The target is 4-hydroxy-4-methyl-2-oxoglutarate aldolase from Pseudomonadota: MSSLIYEGKKMKLTTDLCDEYEEDLITGSLQLLPLQFNMYGKKRQIAGEVTTIKALEDNSMVRKTLGSKGDGRILLIDGGGSRRFALMGGDLGQVAEKNSWQGVIVFGCIRDVAELSVLDVGVWALGTCPRKSIKKNSGSINENIYIENVLISSGDYCAADEDGVIISKKKLY

The starting design is a 63-residue minibinder: VVTEEQYNDPDYRQAMANWVKKRYRNSAKFRALFGPQPKTDEETFMFYYRNYERIRDFLTARS

The site on the target is mostly helical. Gln94 lies among the charged Asp91, Glu97 and Lys98, while Val118 and Leu119 offer hydrophobic surface near Glu115. Lys42, Arg63, Gly67, Arg111 and Asp112 also line the site.

All structures and effects on binding described here are computed, and none is measured in a laboratory. Each candidate changes the binder and is compared with the current lead, initially the starting design.

## Candidate 1

What happens if helix 2 takes Tyr12 to Met and Trp19 to Leu?

Prediction: A far weaker binder is expected. Tyr12 rests on target Val118, while Trp19 hydrogen-bonds to target Asp91 and lies against Gln94 and Glu115. Without these aromatics the binder cannot be placed reliably, and the two effects cannot be separated.

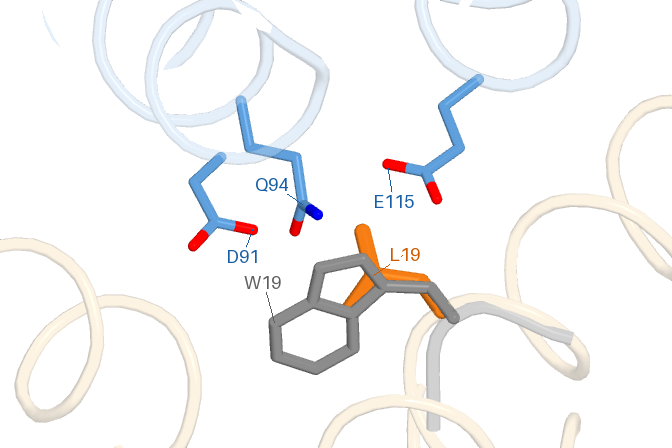
Trp19 to Leu, overlaid on the earlier pose, with the old side chain gray, the new one orange and target Asp91, Gln94 and Glu115 blue. Only one of the repeated predictions is pictured each time, with dashes for its possible hydrogen bonds; the text follows the consensus of the predictions, so the two can differ.

## Candidate 2

What about Met16 to Asn with Lys22 to His, on the same helix?

Prediction: This pair comes out far behind. In the lead, Met16 only grazes the target, and Lys22 forms a salt bridge with target Glu115. A mostly neutral histidine would probably give up that bridge, but no dependable pose is available to check.

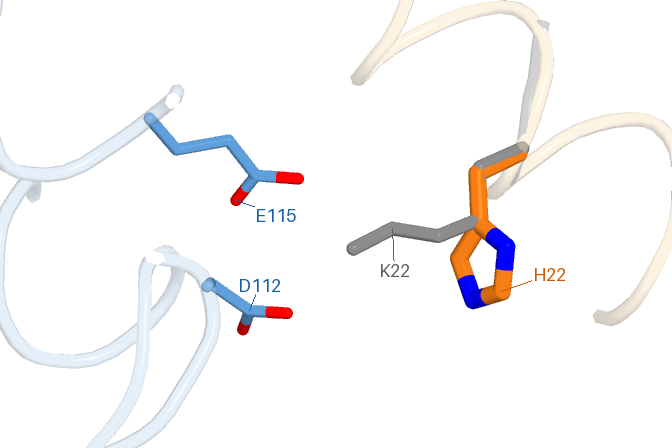
Lys22 to His, overlaid on the earlier pose, near target Asp112 and Glu115.

## Candidate 3

How does helix 4 respond to Tyr48 to Gln and Tyr52 to Lys?

Prediction: Computed affinity is lower. Gln48 loses the tyrosine's hydrogen bond and packing with target Gln94, and binder Arg56 loses its hydrogen bonds there too. New contacts, including a backbone hydrogen bond from Lys52 to target Lys98, apparently do not compensate.

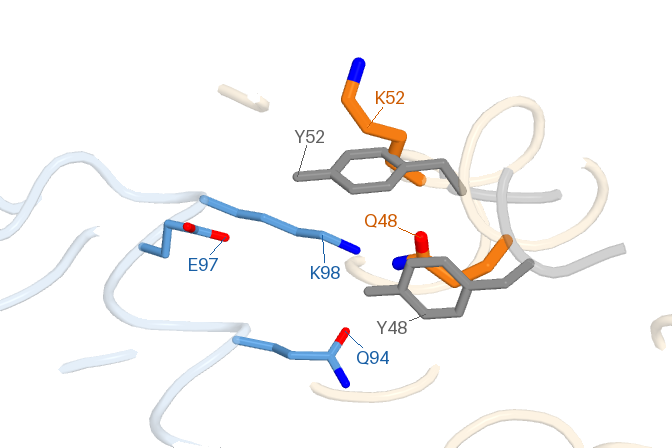
Tyr48 to Gln and Tyr52 to Lys, with target Gln94, Glu97 and Lys98.

## Candidate 4

What does Trp19 to Ser do in helix 2?

Prediction: It comes out ahead and becomes the current lead. Serine trades the tryptophan's contacts for a hydrogen bond to target Gln94, and binder Met16 settles against target Gln94 and Glu115. The smaller side chain may let the helix seat better, even though binder Lys22 loses its salt bridge and Tyr48 its hydrogen bond.

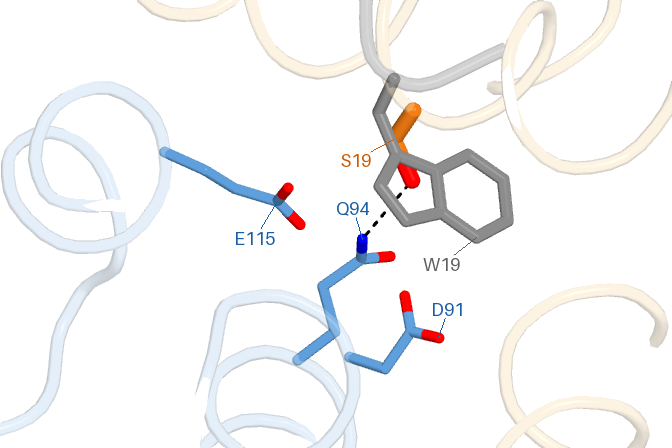
Trp19 to Ser, with target Asp91, Gln94 and Glu115.

## Candidate 5

Does Ser63 to Asn, at the binder's C-terminus, change anything?

Prediction: Modelled affinity is about the same, and the lead keeps serine. Both residues lie against target Arg63, and asparagine adds hydrogen bonds to its side chain and backbone. At a chain end, these may be worth little more than bonds to water.

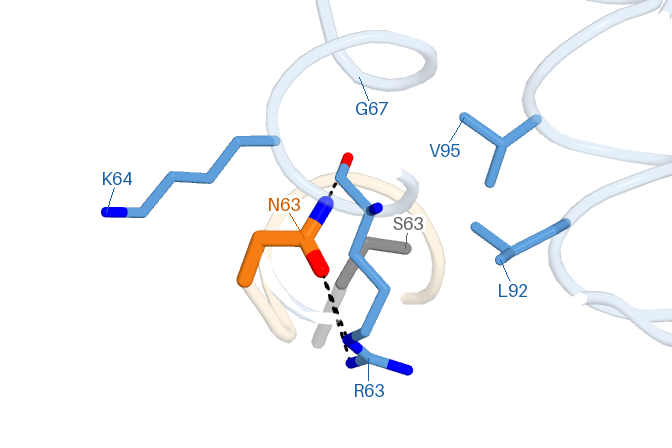
Ser63 to Asn, with target Arg63, Lys64 and Gly67 among its neighbours.

## Candidate 6

What follows from Asp11 to Gln in helix 2 plus Tyr48 to Val in helix 4?

Prediction: The binder is expected to be weaker. Position 11 only brushes target Val118 either way, and valine loses the tyrosine's light touch on target Gln94. Such faint contacts do not explain the decline.

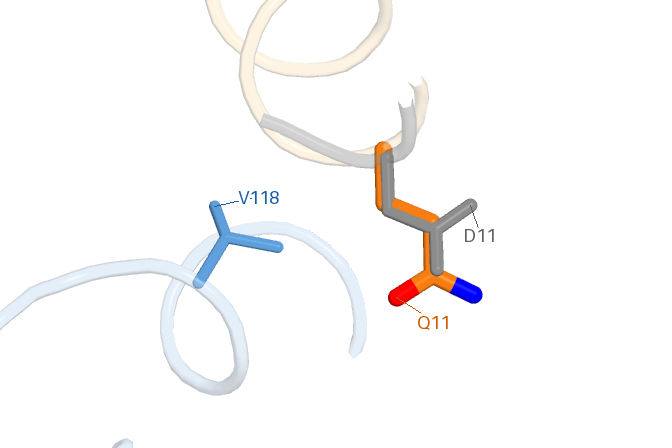
Asp11 to Gln, beside target Val118.

## Candidate 7

How does Leu59 to Lys fare in helix 4?

Prediction: Computed affinity is much lower. Lysine keeps the leucine's packing against target Asp91 and Gln94, even adding a salt bridge to the former and a hydrogen bond to the latter. Stripping water from its charge may cost more than those bonds return.

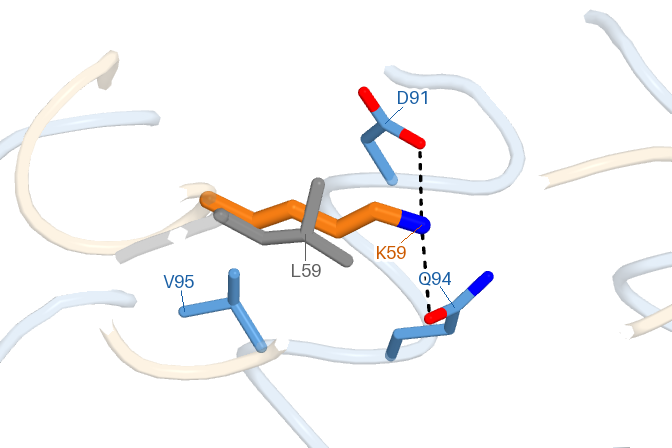
Leu59 to Lys, with target Asp91, Gln94 and Val95.

## Candidate 8

What comes of Arg23 to Lys in helix 2 together with Glu53 to Asp in helix 4?

Prediction: A stronger binder is expected, and both substitutions enter the current lead. Lys23 preserves the salt bridge to target Asp91, and Asp53 the one to target Lys98. Binder Tyr48 regains its hydrogen bond to target Gln94. Shorter side chains may suit the spacing, though neither can be credited alone.

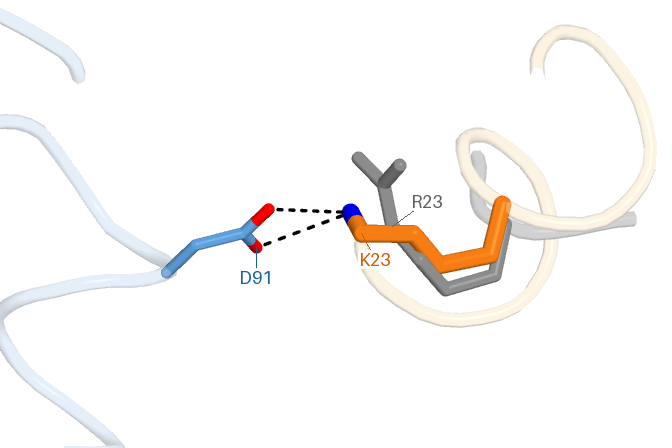
Arg23 to Lys, beside target Asp91.

## Candidate 9

What if Asp9 to Asn removes a charge from the loop before helix 2?

Prediction: The candidate finishes roughly level, so Asp9 stays. Its starting salt bridge with target Lys42 has already faded to a glancing contact in the lead. Asparagine makes no lasting contact, but there seems to be little to lose.

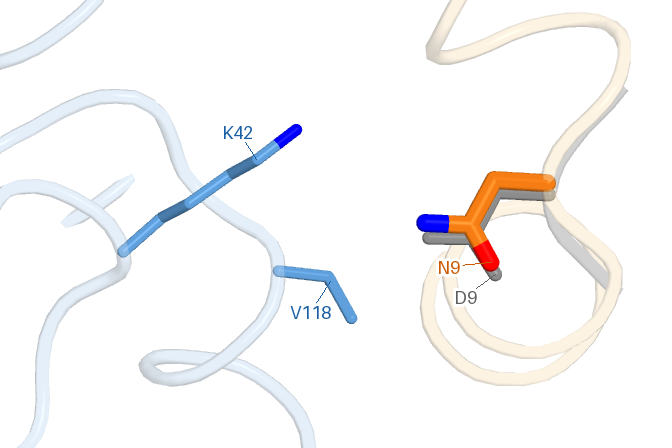
Asp9 to Asn, with target Lys42 and Val118.

## Candidate 10

Where do Gln6 to His in helix 1 and Asp53 to Gln in helix 4 leave the design?

Prediction: It falls behind the lead. Position 6 exchanges a hydrogen bond to target Glu97 for one to the backbone of target Val118, and position 53 gives up its salt bridge with target Lys98. Binder Met16 also slips off target Leu119. Either substitution could be responsible.

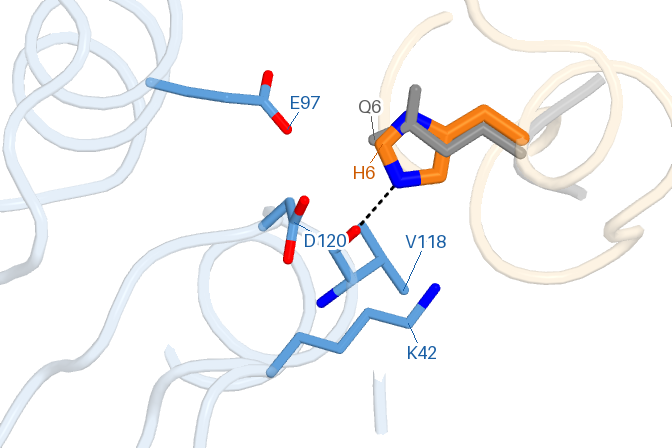
Gln6 to His, with target Lys42, Glu97, Val118 and Asp120.

## Candidate 11

What is the effect of Thr60 to Trp, late in helix 4?

Prediction: Modelled affinity drops sharply. Threonine sits against target Gly67. Tryptophan keeps that contact, reaches target Val95 and adds a backbone hydrogen bond to target Arg63. These gains do not account for the result, although a bulky ring may fit poorly so close to the target helix.

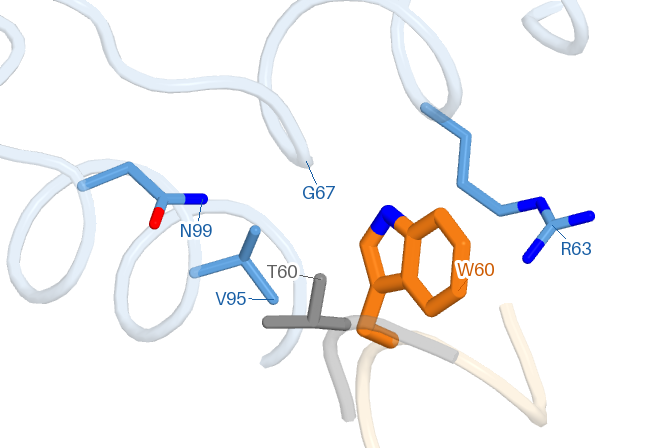
Thr60 to Trp, with target Arg63, Gly67, Val95 and Asn99.

## Candidate 12

Back on helix 2, how does Ser19 to Leu compare?

Prediction: It is expected to bind far more weakly. Leucine touches target Gln94 but cannot supply serine's hydrogen bond, and binder Met16 loses its hold on target Glu115 and Leu119. Those losses seem to outweigh the restored salt bridge from binder Lys22 to target Glu115.

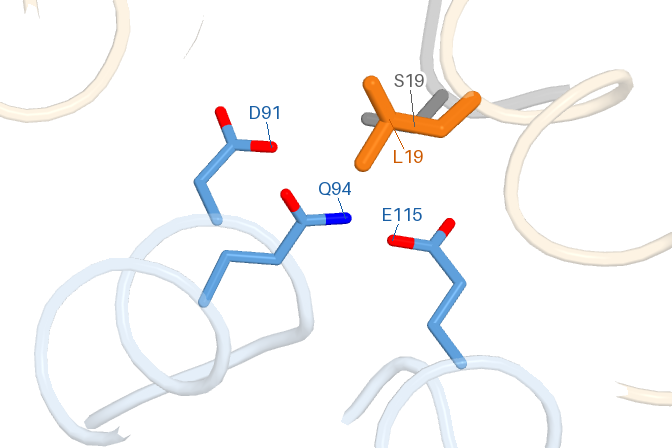
Ser19 to Leu, with target Asp91, Gln94 and Glu115.

## Candidate 13

And Ser19 to His?

Prediction: Computed affinity is lower than the lead's. Histidine keeps a hydrogen bond to target Gln94 and adds one to Glu115, yet binder Met16 again leaves target Leu119. Histidine and tryptophan both hydrogen-bond and trail serine by less than leucine does, suggesting that polarity and small size each matter here.

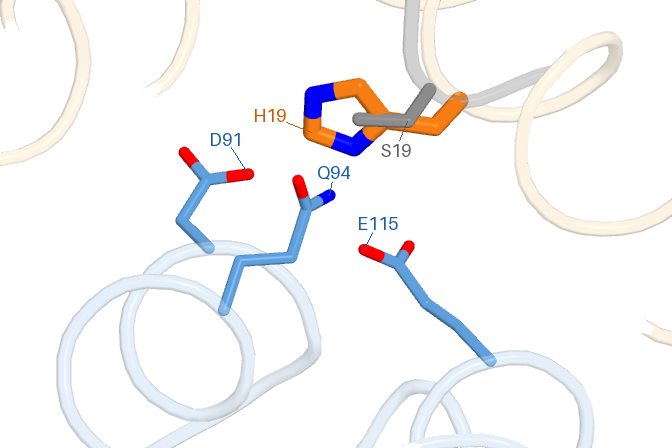
Ser19 to His, with target Asp91, Gln94 and Glu115.

## Candidate 14

What does Tyr48 to Gln do by itself in helix 4?

Prediction: Expected affinity is essentially unchanged, and tyrosine stays. The hydrogen bond to target Gln94 disappears, while binder Gln6 gains one to the backbone of target Val118. This hints that Lys52, or the combination, lies behind candidate 3's decline, although the lead has since changed.

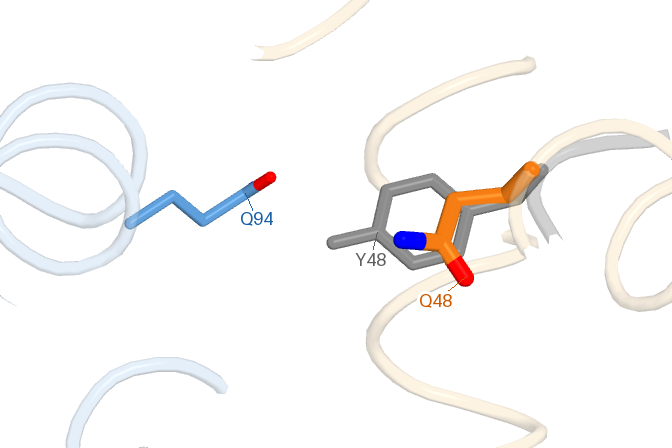
Tyr48 to Gln, beside target Gln94.

## Candidate 15

How does the same helix take Leu59 to Pro?

Prediction: The candidate lands far behind. Leucine's packing against target Asp91 and Gln94 vanishes, and binder Thr60 shifts from target Gly67 to Asp91. Proline lacks a backbone amide hydrogen and probably distorts this end of the helix.

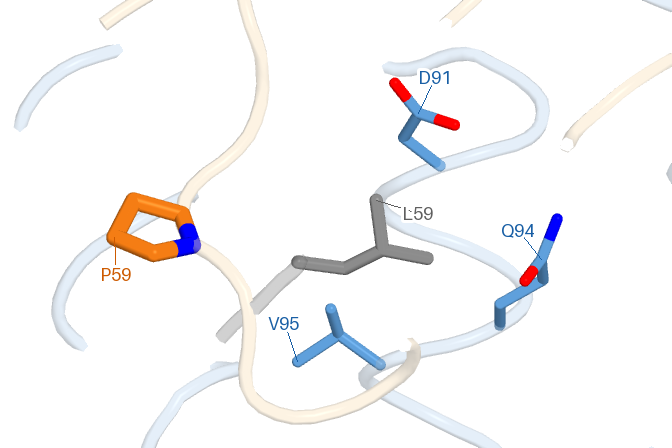
Leu59 to Pro, with target Asp91, Gln94 and Val95.

## Candidate 16

What should we expect from Tyr12 to Val in helix 2?

Prediction: Modelled affinity is far lower. Tyrosine covers target Val118, whereas the valine variant has no trustworthy placement. Valine is shorter and less suited to helices, so reach or folding could be at fault. Candidate 1 is also consistent with a need for the ring.

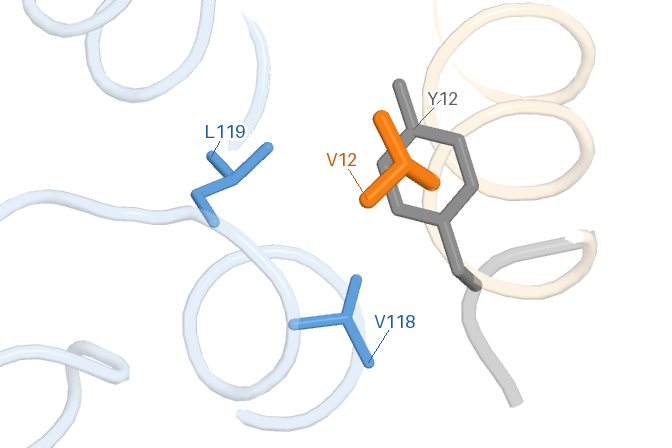
Tyr12 to Val, with target Val118 and Leu119.

## Candidate 17

What happens with Arg56 to Ile in helix 4?

Prediction: Computed affinity is higher, making this the current lead. Isoleucine retains the packing against target Gln94 and Lys98 without arginine's hydrogen bonds to Gln94 or salt bridge to Glu97. Binder Asp53 also loses its bridge, but binder Tyr48 and Tyr52 now press against target Gln94 and Lys98, respectively. Snug nonpolar contact along those side chains may be worth more than the polar bonds.

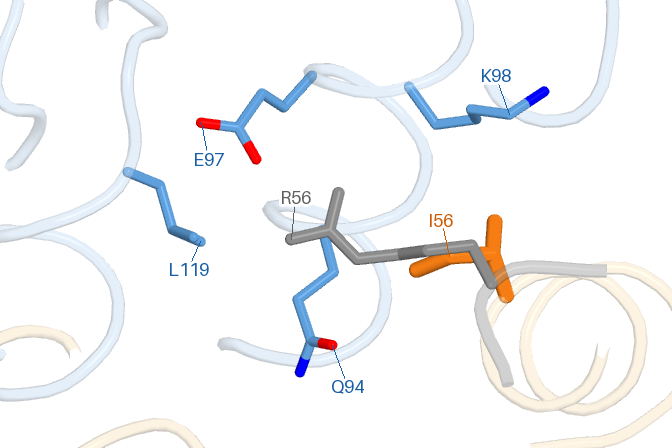
Arg56 to Ile, with target Gln94, Glu97, Lys98 and Leu119.

## What the target wants

The best design is candidate 17, which carries Trp19 to Ser, Arg23 to Lys, Glu53 to Asp and Arg56 to Ile. It comes out far ahead of the start in the prediction, with a confidently modelled interface.

Its sequence is: VVTEEQYNDPDYRQAMANSVKKKYRNSAKFRALFGPQPKTDEETFMFYYRNYDRIIDFLTARS

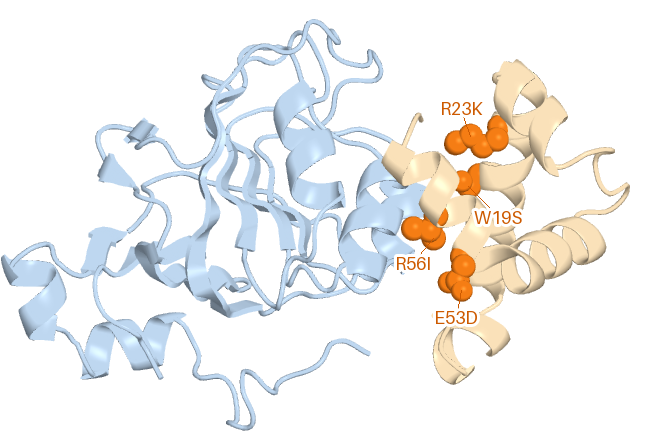
The final complex, with the target pale blue, the binder pale orange and side chains that differ from the start as orange spheres.

The predictions favor nonpolar packing around target Gln94, supplied by binder Met16, Ile56 and Leu59, and an aromatic residue at binder position 12 against target Val118. At binder position 19 they prefer a small hydrogen-bonding side chain, and at position 60, facing target Gly67, compact threonine over tryptophan.

The favored design also pairs binder Lys23 with target Asp91 and binder Gln6 with target Glu97, though neither position is tested alone. Binder Glu5 and Lys22 form salt bridges with target Lys42 and Asp112, respectively. Binder positions 9, 48 and 63 each tolerate the amide side chain tried there on its own.

The predictions argue against lysine or proline at binder position 59, tryptophan at 60, valine at 12 and larger residues at 19, especially leucine. Extra hydrogen bonds and salt bridges do not by themselves raise predicted affinity at this site, where fit appears to count for more.